Designing a minibinder for tRNA 2-thiouridine synthesizing protein B

The target is tRNA 2-thiouridine synthesizing protein B from Tolumonas.

Target sequence: MLHVISSSPFAQTTLQNCLEFMQSDDQLVLVQDAVIATAVDKWSSILGNREVYVLHEDLQARALKAKVGKIITMEGYVDLVVTYGSPLCW

Starting minibinder: SDSLTGTARDADGRVLAREELTRIDASLNRYRNTVELPDGRTAELLVTVDENGRMLEAMPQNPEELRRARPHLDKIMKVAEPLAKQLARQ

Folding the sequences together gives this model.
């Protein structure tokens, strides 16, 4: 199952809710304001070694550098939707 | 009508959930999926479809109740999609 988080974990509880909901074979994508979770110590530590995808465009737009996660393009995100189906968006 | 109903079942025909999709806004292609679980609790998702009625995303509204639906969520969403498609074409 594919999950997409768009809100900052400092503004909404949605990333935490999603992490508690996910099963081990689920996939996680961070877009828009949620990309900050890959770039700050608190949330990059919580994400840890989890396979997390983060949209390159949204990092660039916010001048952020990811400390964790696998950086993907919009084309990479479309490939995930093709592979795992339509997402749950938090 | 502005709503359609369906039932998610397991392989033995047991009811896993009863679902009602209700049109929120036809111009936005958005529907509310109200999912009644066997214990009487309800989970809610907002569902967005494309111009052909294909599901683009689902947005959980009450995470705690949705966690109770998690074991059957794939079957629940398979019931929801044709209902959303039918409503979109009305």
């Amino acid at each position: 199952m594919l999950h997409v988080i768009s809100s900052s974990p400092f503004a909404q509880t949605t990333l935490q809710n999603c992490l508690e909901f996910m099963q081990s074979d689920d996939q996680l994508v961070l877009v828009q304001d949620a990309v900050i979770a890959t770039a700050v110590d608190k949330w990059s530590s919580i994400l840890g070694n989890r396979e997390v995808y983060v949209l390159h465009e949204d990092l660039q737009a916010r001048a952020l550098k990811a400390k964790v996660g696998k950086i993907i393009t919009m084309e990479g995100y479309v490939d995930l939707v093709v592979t795992y189906g339509s997402p749950l968006c938090w | 009508s502005d709503s359609l109903t369906g039932t998610a079942r397991d392989a033995d025909g047991r009811v896993l959930a009863r679902e009602e999709l209700t049109r929120i806004d036809a111009s936005l292609n958005r529907y509310r999926n109200t999912v009644e679980l066997p214990d009487g609790r309800t989970a809610e998702l907002l569902v967005t479809v494309d111009e052909n009625g294909r599901m683009l995303e689902a947005m959980p509204q009450n995470p705690e109740e949705l966690r109770r639906a998690r074991p059957h969520l794939d079957k629940i969403m398979k019931v929801a999609e044709p209902l959303a498609k039918q409503l979109a074409r009305q």

All structures and binding effects here are computed predictions, not experimental measurements.

Problem. In the starting binder, strand residue Glu57 packs on target Cys89, while helical Leu66 and Leu73 lie against target Phe21, the latter also reaching Met1. What does E57M+L66M+L73I do?

Solution. It is predicted to stabilize the complex and becomes the running best. The new side chains keep those contacts, and Met57 adds target Pro87. Binder Arg70 trades its hydrogen bond to target Gln23 for bonds to the backbone of Phe21 and Met22. Nonpolar packing may improve, though no single change can be credited.

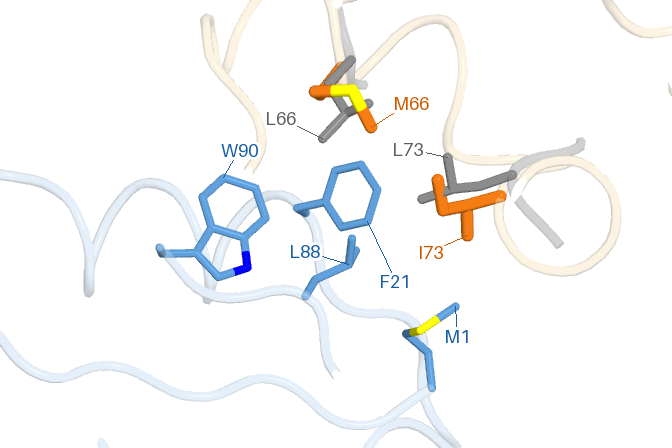
L73I and L66M near target Met1, Phe21, Leu88 and Trp90, with old side chains gray, new ones orange and target residues blue. Throughout, dashed lines are the polar contacts of just the one model drawn; the description keeps to bonds found in a majority of the models.

Problem. Binder Pro60 packs on target Leu88 and Trp90, Met66 meets Phe21, and Asp74 grazes Met1. How does P60F+M66L+D74P fare?

Solution. Strong destabilization is predicted, and no reliable pose emerges. Leu66 was accommodated at the start, so likelier causes are the bulky Phe60 or a helix disrupted by Pro74.

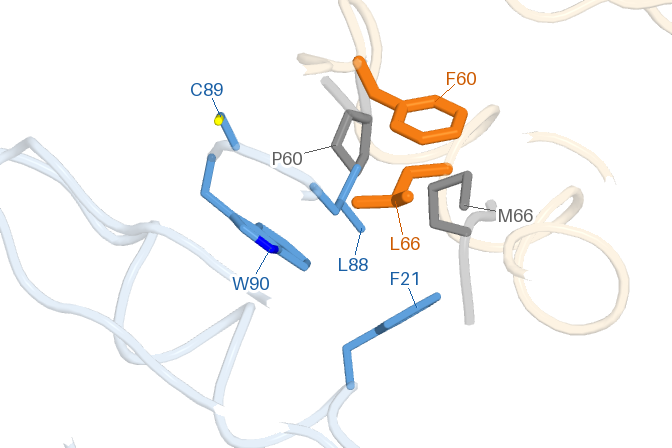
P60F and M66L beside target Phe21, Leu88 and Trp90.

Problem. Binder Met55 hydrogen-bonds through its backbone to target Ser86, Ala58 pairs backbones with Pro87 and Cys89, Arg67 forms a salt bridge with Glu20, and Pro71 brushes Gln23. What follows from M55D+A58E+R67I+P71F?

Solution. The variant is predicted to destabilize the complex greatly, leaving its placement uncertain. Glu58 may bury a charge where the strands pair, and Ile67 cannot form a salt bridge.

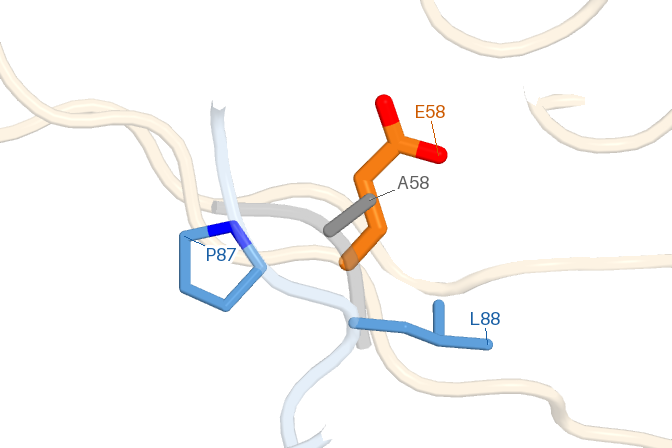
A58E next to target Pro87 and Leu88.

Problem. Binder strand residues Arg30, Glu36, Ala43 and Val47 have no lasting target contact. What is the effect of R30L+E36T+A43V+V47I?

Solution. The changes are predicted to stabilize the complex and are carried forward. These positions still make no steady contact, but binder Leu56 gains a backbone hydrogen bond to target Ser86, Pro63 reaches Thr14, and Met66 reaches Trp90. Binder Pro60 and Met77 lose their packing on target Leu88. Threonine, valine and isoleucine favor strands, so a firmer binder sheet is one possible explanation.

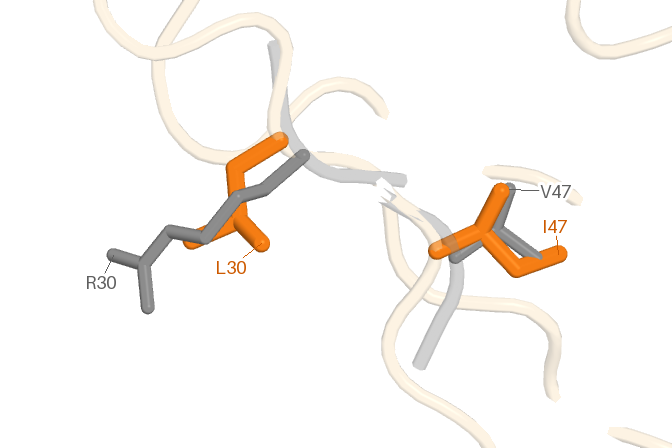
R30L and V47I, with no target residue near enough to draw.

Problem. Binder Met55 bonds to target Ser86, Met57 covers Pro87 and Cys89, and Arg70 packs on Phe21 while bonding to its backbone and that of Met22. What happens with M55L+M57L+R70E?

Solution. The complex is predicted to be heavily destabilized, with no dependable arrangement. Arginine can donate hydrogen bonds to backbone carbonyls and glutamate cannot, which makes R70E the leading suspect.

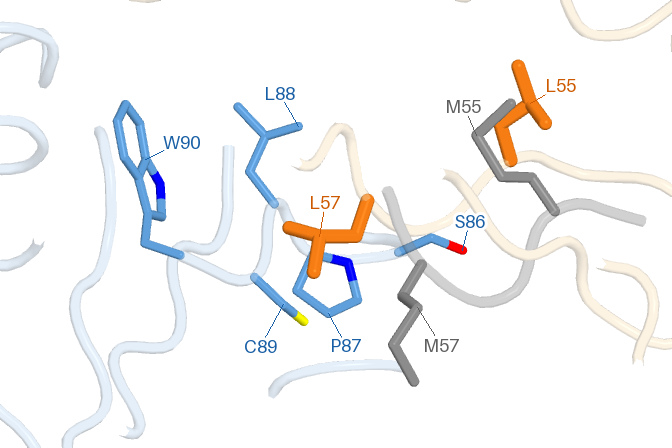
M57L and M55L, overlaid on the earlier pose, near target Ser86, Pro87 and Cys89.

Problem. Binder Leu56 bonds to target Ser86, Pro60 and Met66 rest on Trp90, and Met66 and, faintly, Arg67 touch Phe21. How does L56T+P60Y+M66W+R67N compare with the running best?

Solution. It is predicted to destabilize the complex severely and yields no trustworthy pose. Large rings at 60 and 66 may crowd the target's own aromatic side chains.

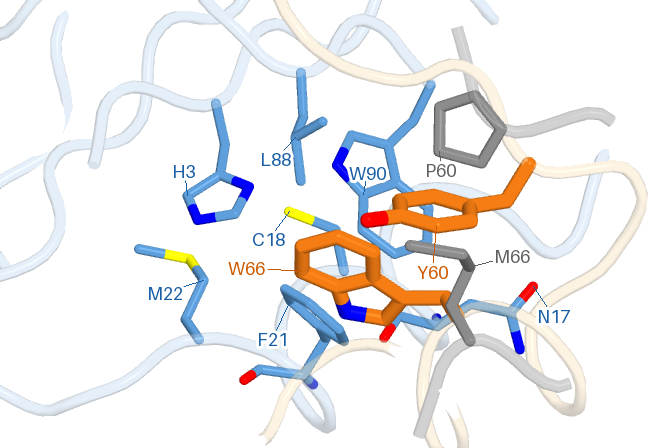
M66W and P60Y, overlaid on the earlier pose, near target Phe21 and Trp90.

Problem. Binder Ile73 packs on target Met1 and Phe21, Ala69 skims Phe21, and Leu56 bonds to Ser86. What comes of L56I+A69E+I73G?

Solution. A large destabilization is predicted, without a clear binding position. Glycine removes a packing side chain and tends to loosen helices, while Glu69 would bring charge toward a nonpolar ring.

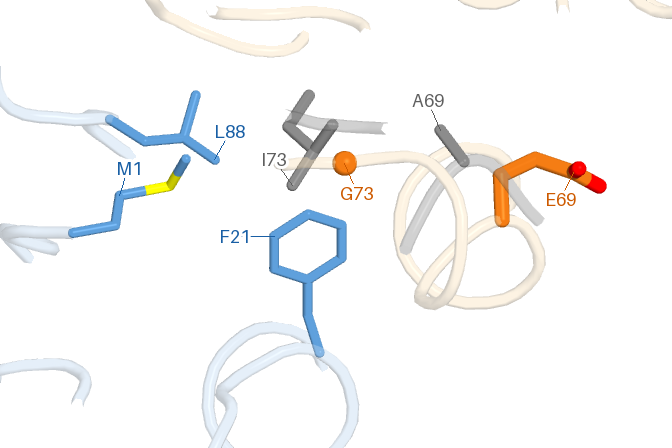
I73G and A69E beside target Met1 and Phe21.

Problem. Binder Pro60, Met66, Arg70 and Ile73 together cover target Trp90, Phe21 and Met1. What does P60G+M66V+R70K+I73V do?

Solution. This is predicted to destabilize the complex sharply, and the pose becomes unreliable. Every side chain shrinks, probably thinning the packing, and lysine keeps arginine's charge without its broad hydrogen-bonding group.

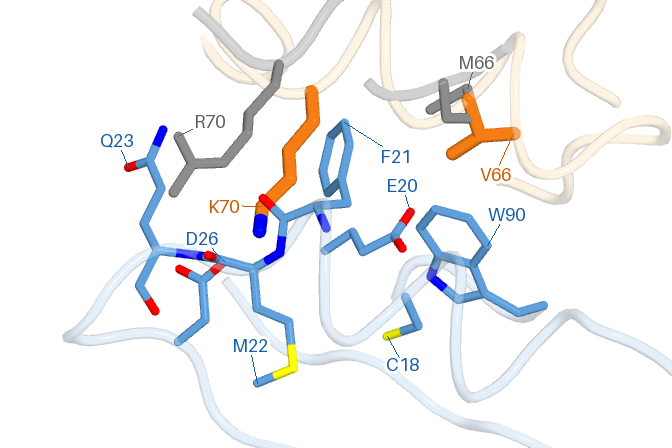
R70K and M66V, overlaid on the earlier pose, near target Phe21, Met22 and Trp90.

Problem. Binder Pro63, in a helix, touches target Thr14, Asn17 and Trp90; Met66 touches Phe21 and Trp90; and Met55 bonds to Ser86. How does M55Q+P63V+M66L fare?

Solution. The variant is predicted to destabilize the complex greatly, although a pose survives. Gln55 packs on target Val81 instead of bonding to Ser86, Val63 loses Thr14, and Leu66 keeps both partners. Binder Leu56 and Glu81 make new contacts with target Ser86. These modest differences do not explain so large a drop.

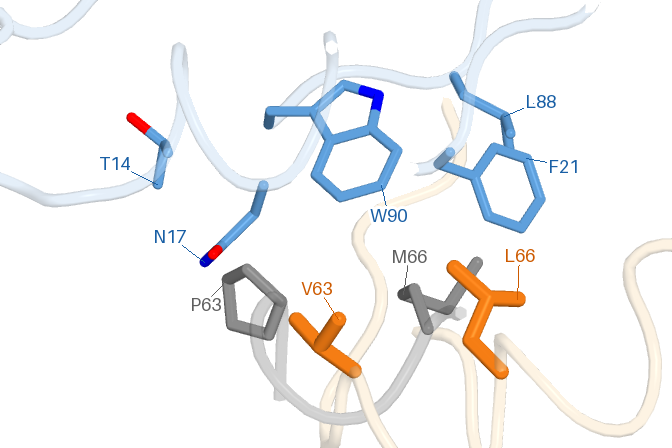
P63V and M66L near target Thr14, Asn17, Phe21 and Trp90.

Problem. Binder Leu45 and Arg67 graze target Leu88 and Phe21 respectively, Leu56 bonds to Ser86, and Ile73 covers Met1 and Phe21. What follows from L45A+L56V+R67Q+I73T?

Solution. Major destabilization is predicted, with no convincing placement. Thr73 would put a hydroxyl against nonpolar partners, and Ala45 may leave a gap in the binder's own packing.

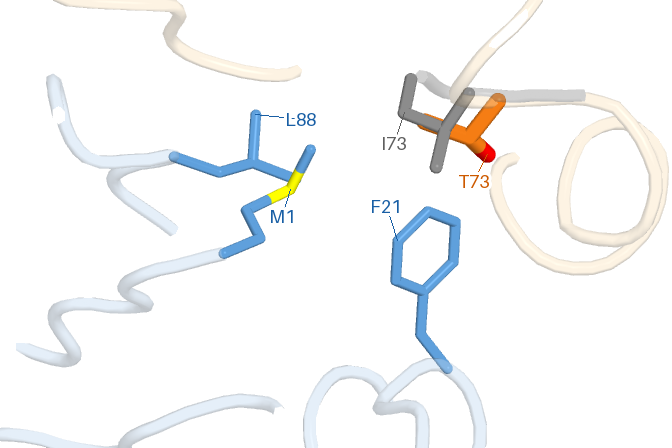
I73T beside target Met1, Phe21 and Leu88.

Problem. Binder Ala58 pairs with the backbone of target Pro87 and Cys89, Pro63 meets Thr14, Asn17 and Trp90, and Leu45 brushes Leu88. What happens with L45I+A58L+P63K?

Solution. It is predicted to destabilize the complex, and the binder shifts. Ile45 has no steady contact, Leu58 only skims target Leu88 and Cys89, and the backbone pairing with Pro87 passes to binder Met57. Lys63 forms a salt bridge with target Glu20 and packs on Phe21 and Trp90, but binder Pro60 leaves Trp90. The larger side chains may push the strand out of register.

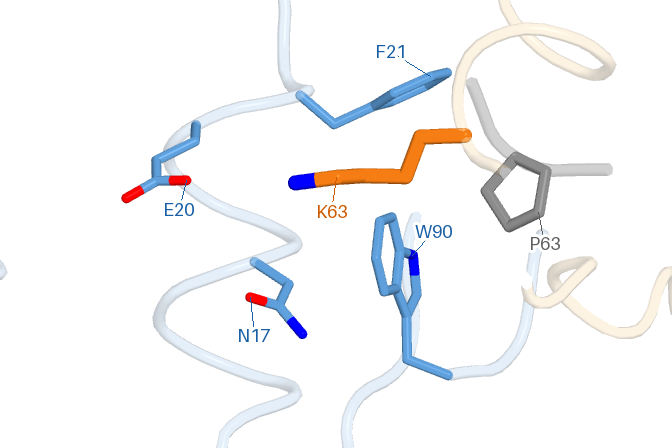
P63K near target Glu20, Phe21 and Trp90, with the old binder overlaid on the new pose.

Problem. Binder Met59, on the pairing strand, lightly touches target Cys89, while helical Arg68 and Lys75 make no steady contact. What is the effect of M59R+R68Y+K75E?

Solution. The variant is predicted to stabilize the complex and becomes the running best. Arg59 packs on target Cys89, probably using its long nonpolar stem. Tyr68 and Glu75 stay off the interface but could contribute through the binder's fold or charge.

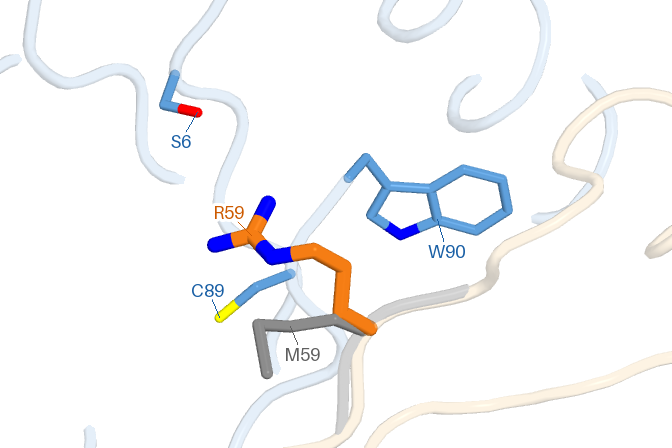
M59R near target Ser6, Cys89 and Trp90.

Problem. Binder Arg70 now hydrogen-bonds with target Phe21, Met22 and Gln23, while Leu45 and Asp74 just reach Leu88 and Met1 respectively. What does L45M+R70L+D74N do?

Solution. The complex is predicted to be strongly destabilized, and its geometry is uncertain. Leucine could pack on target Phe21, but its side chain offers no hydrogen bonds, the likeliest loss.

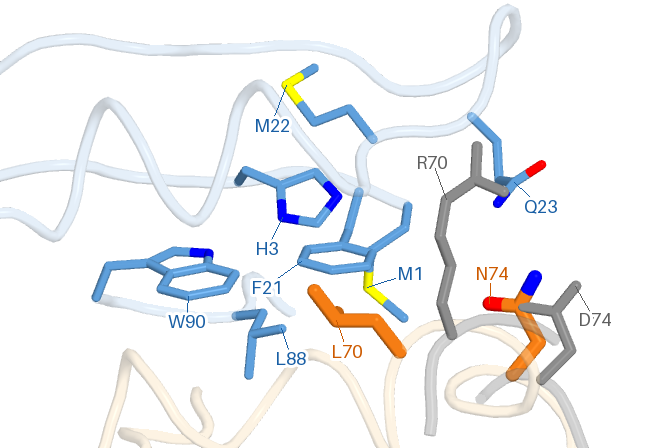
R70L and D74N near target Met1, Phe21, Met22 and Gln23.

Problem. Binder Ala58 pairs with the target strand, Arg70 holds Phe21 through Gln23, and Met77 grazes Met1. How does A58E+R70Q+M77Q fare?

Solution. It is predicted to destabilize the complex severely, with no credible pose. Glu58 may fit poorly at the strand junction, and glutamine lacks arginine's reach and charge.

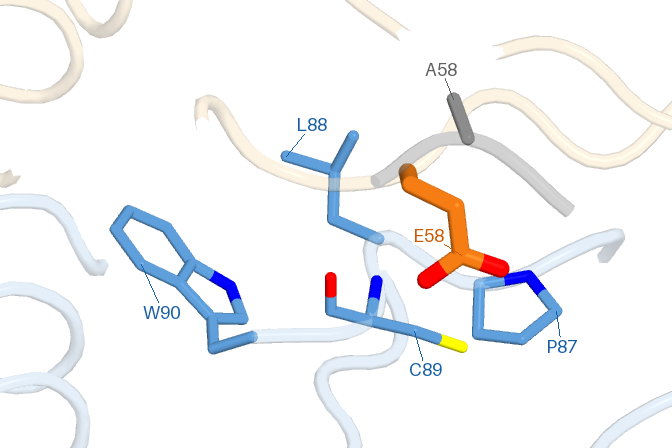
A58E, overlaid on the earlier pose, beside target Pro87 through Trp90.

Problem. Binder Met57 packs on target Pro87 and Cys89; Asp2, Pro82 and Gln86 of the binder have no lasting target contact. What comes of D2N+M57E+P82A+Q86R?

Solution. Predicted stability is essentially unchanged, and the running best stays. Glu57 keeps both contacts, and the others remain off the interface. Position 57 seems tolerant, hinting that the first variant's gain came from 66 or 73.

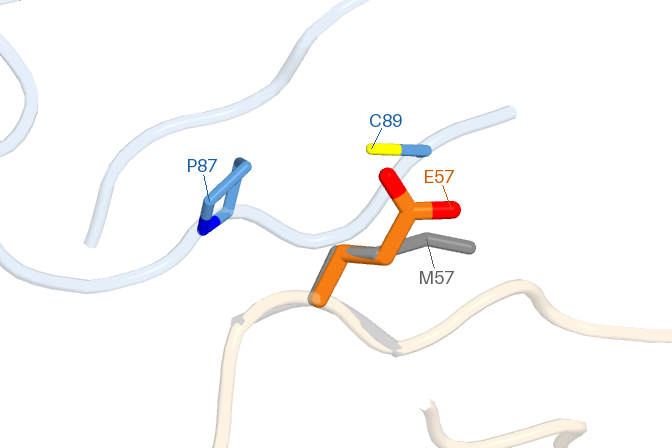
M57E against target Pro87 and Cys89.

Problem. Along one binder helix, Pro63 meets target Thr14, Asn17 and Trp90, Arg67 skims Phe21, and Arg70 bonds to Phe21 through Gln23. What follows from P63H+R67D+R70L?

Solution. A steep destabilization is predicted, and no pose can be trusted. Besides the loss of Arg70's side-chain bonds, Asp67 may repel target Glu20 and His63 may crowd Trp90.

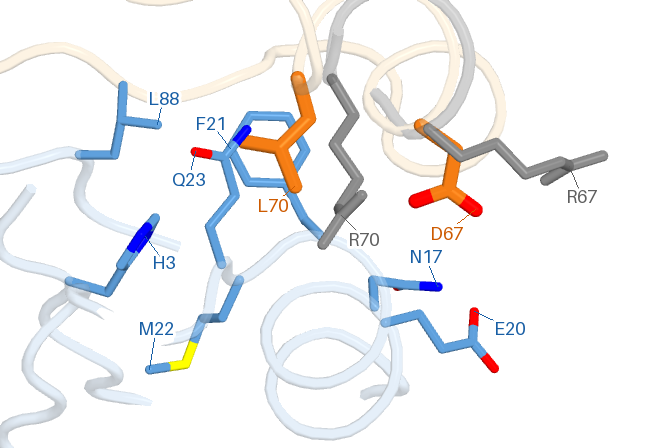
R70L and R67D, overlaid on the earlier pose, near target Glu20, Phe21 and Gln23.

Problem. On the binder strand, Leu56 brushes target Ser86 and Pro87, Arg59 packs on Cys89, and Pro60 on Trp90, while helical Arg70 holds Phe21 through Gln23. What happens with L56V+R59K+P60D+R70F?

Solution. This variant is predicted to destabilize the complex greatly and has no well-defined placement. Asp60 would set a charge against target Trp90, and the Phe70 ring cannot replace arginine's hydrogen bonds.

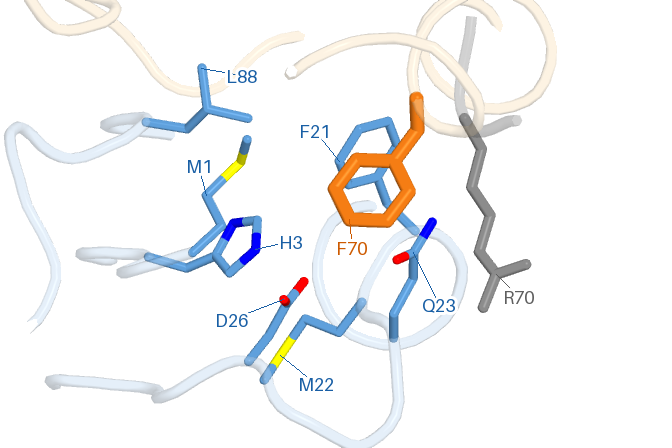
R70F, overlaid on the earlier pose, near target Phe21, Met22 and Gln23.

Problem. Binder Leu56 skims target Ser86 and Pro87, Met57 covers Pro87 and Cys89, and Ile73 covers Met1 and Phe21. What does L56I+M57V+I73V do?

Solution. It is predicted to destabilize the complex. Yet both valines keep their partners, Ile56 makes a backbone hydrogen bond to target Ser86, and binder Arg67 regains its salt bridge with Glu20. The contacts do not explain the decline, though valine may fill less space.

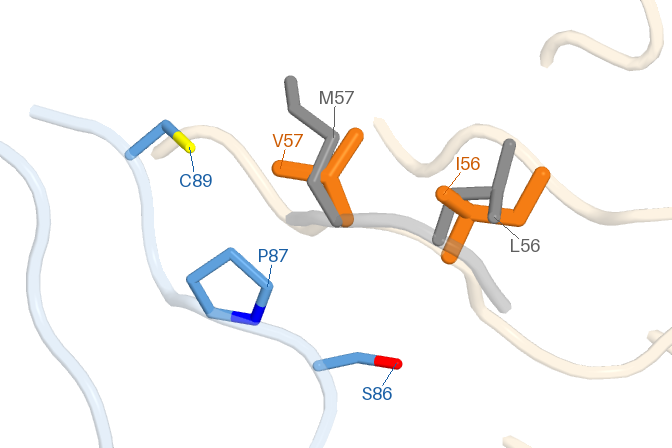
M57V and L56I beside target Ser86, Pro87 and Cys89.

The best design overall combines E57M+L66M+L73I, R30L+E36T+A43V+V47I and M59R+R68Y+K75E. It is predicted to form a much more stable complex than the starting binder, with a confidently modelled interface.

Final sequence: SDSLTGTARDADGRVLAREELTRIDASLNLYRNTVTLPDGRTVELLITVDENGRMLMARPQNPEEMRYARPHIDEIMKVAEPLAKQLARQ

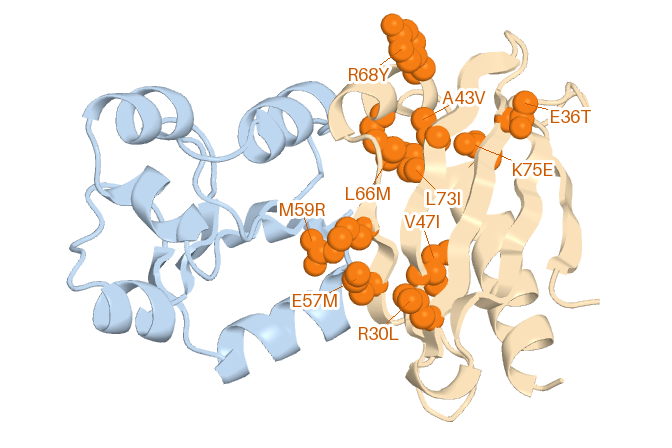
The final complex, with the target pale blue, the binder pale orange and side chains that differ from the start as orange spheres.

The predictions favor a binder that pairs a strand with target Pro87 and Cys89 while covering Phe21 and Trp90 with helices. Along the strand, they favor a backbone bond from binder Met55 to target Ser86, a small alanine at 58, and long side chains against Cys89: methionine or glutamate at 57 and arginine at 59. Compact prolines at binder 60 and 63 suit target Trp90, and nonpolar Met66 and Ile73 suit Phe21. Binder Arg70 supplies hydrogen bonds around target Phe21 through Gln23, and every variant replacing it lost a reliable pose. Strand-forming residues away from the interface may also help.

The predictions disfavor bulk or charge at binder 58, replacing either proline or Arg70, aromatic bulk at 66, and small or polar residues at 73. Because changes always came in groups, these preferences for individual positions remain inferences.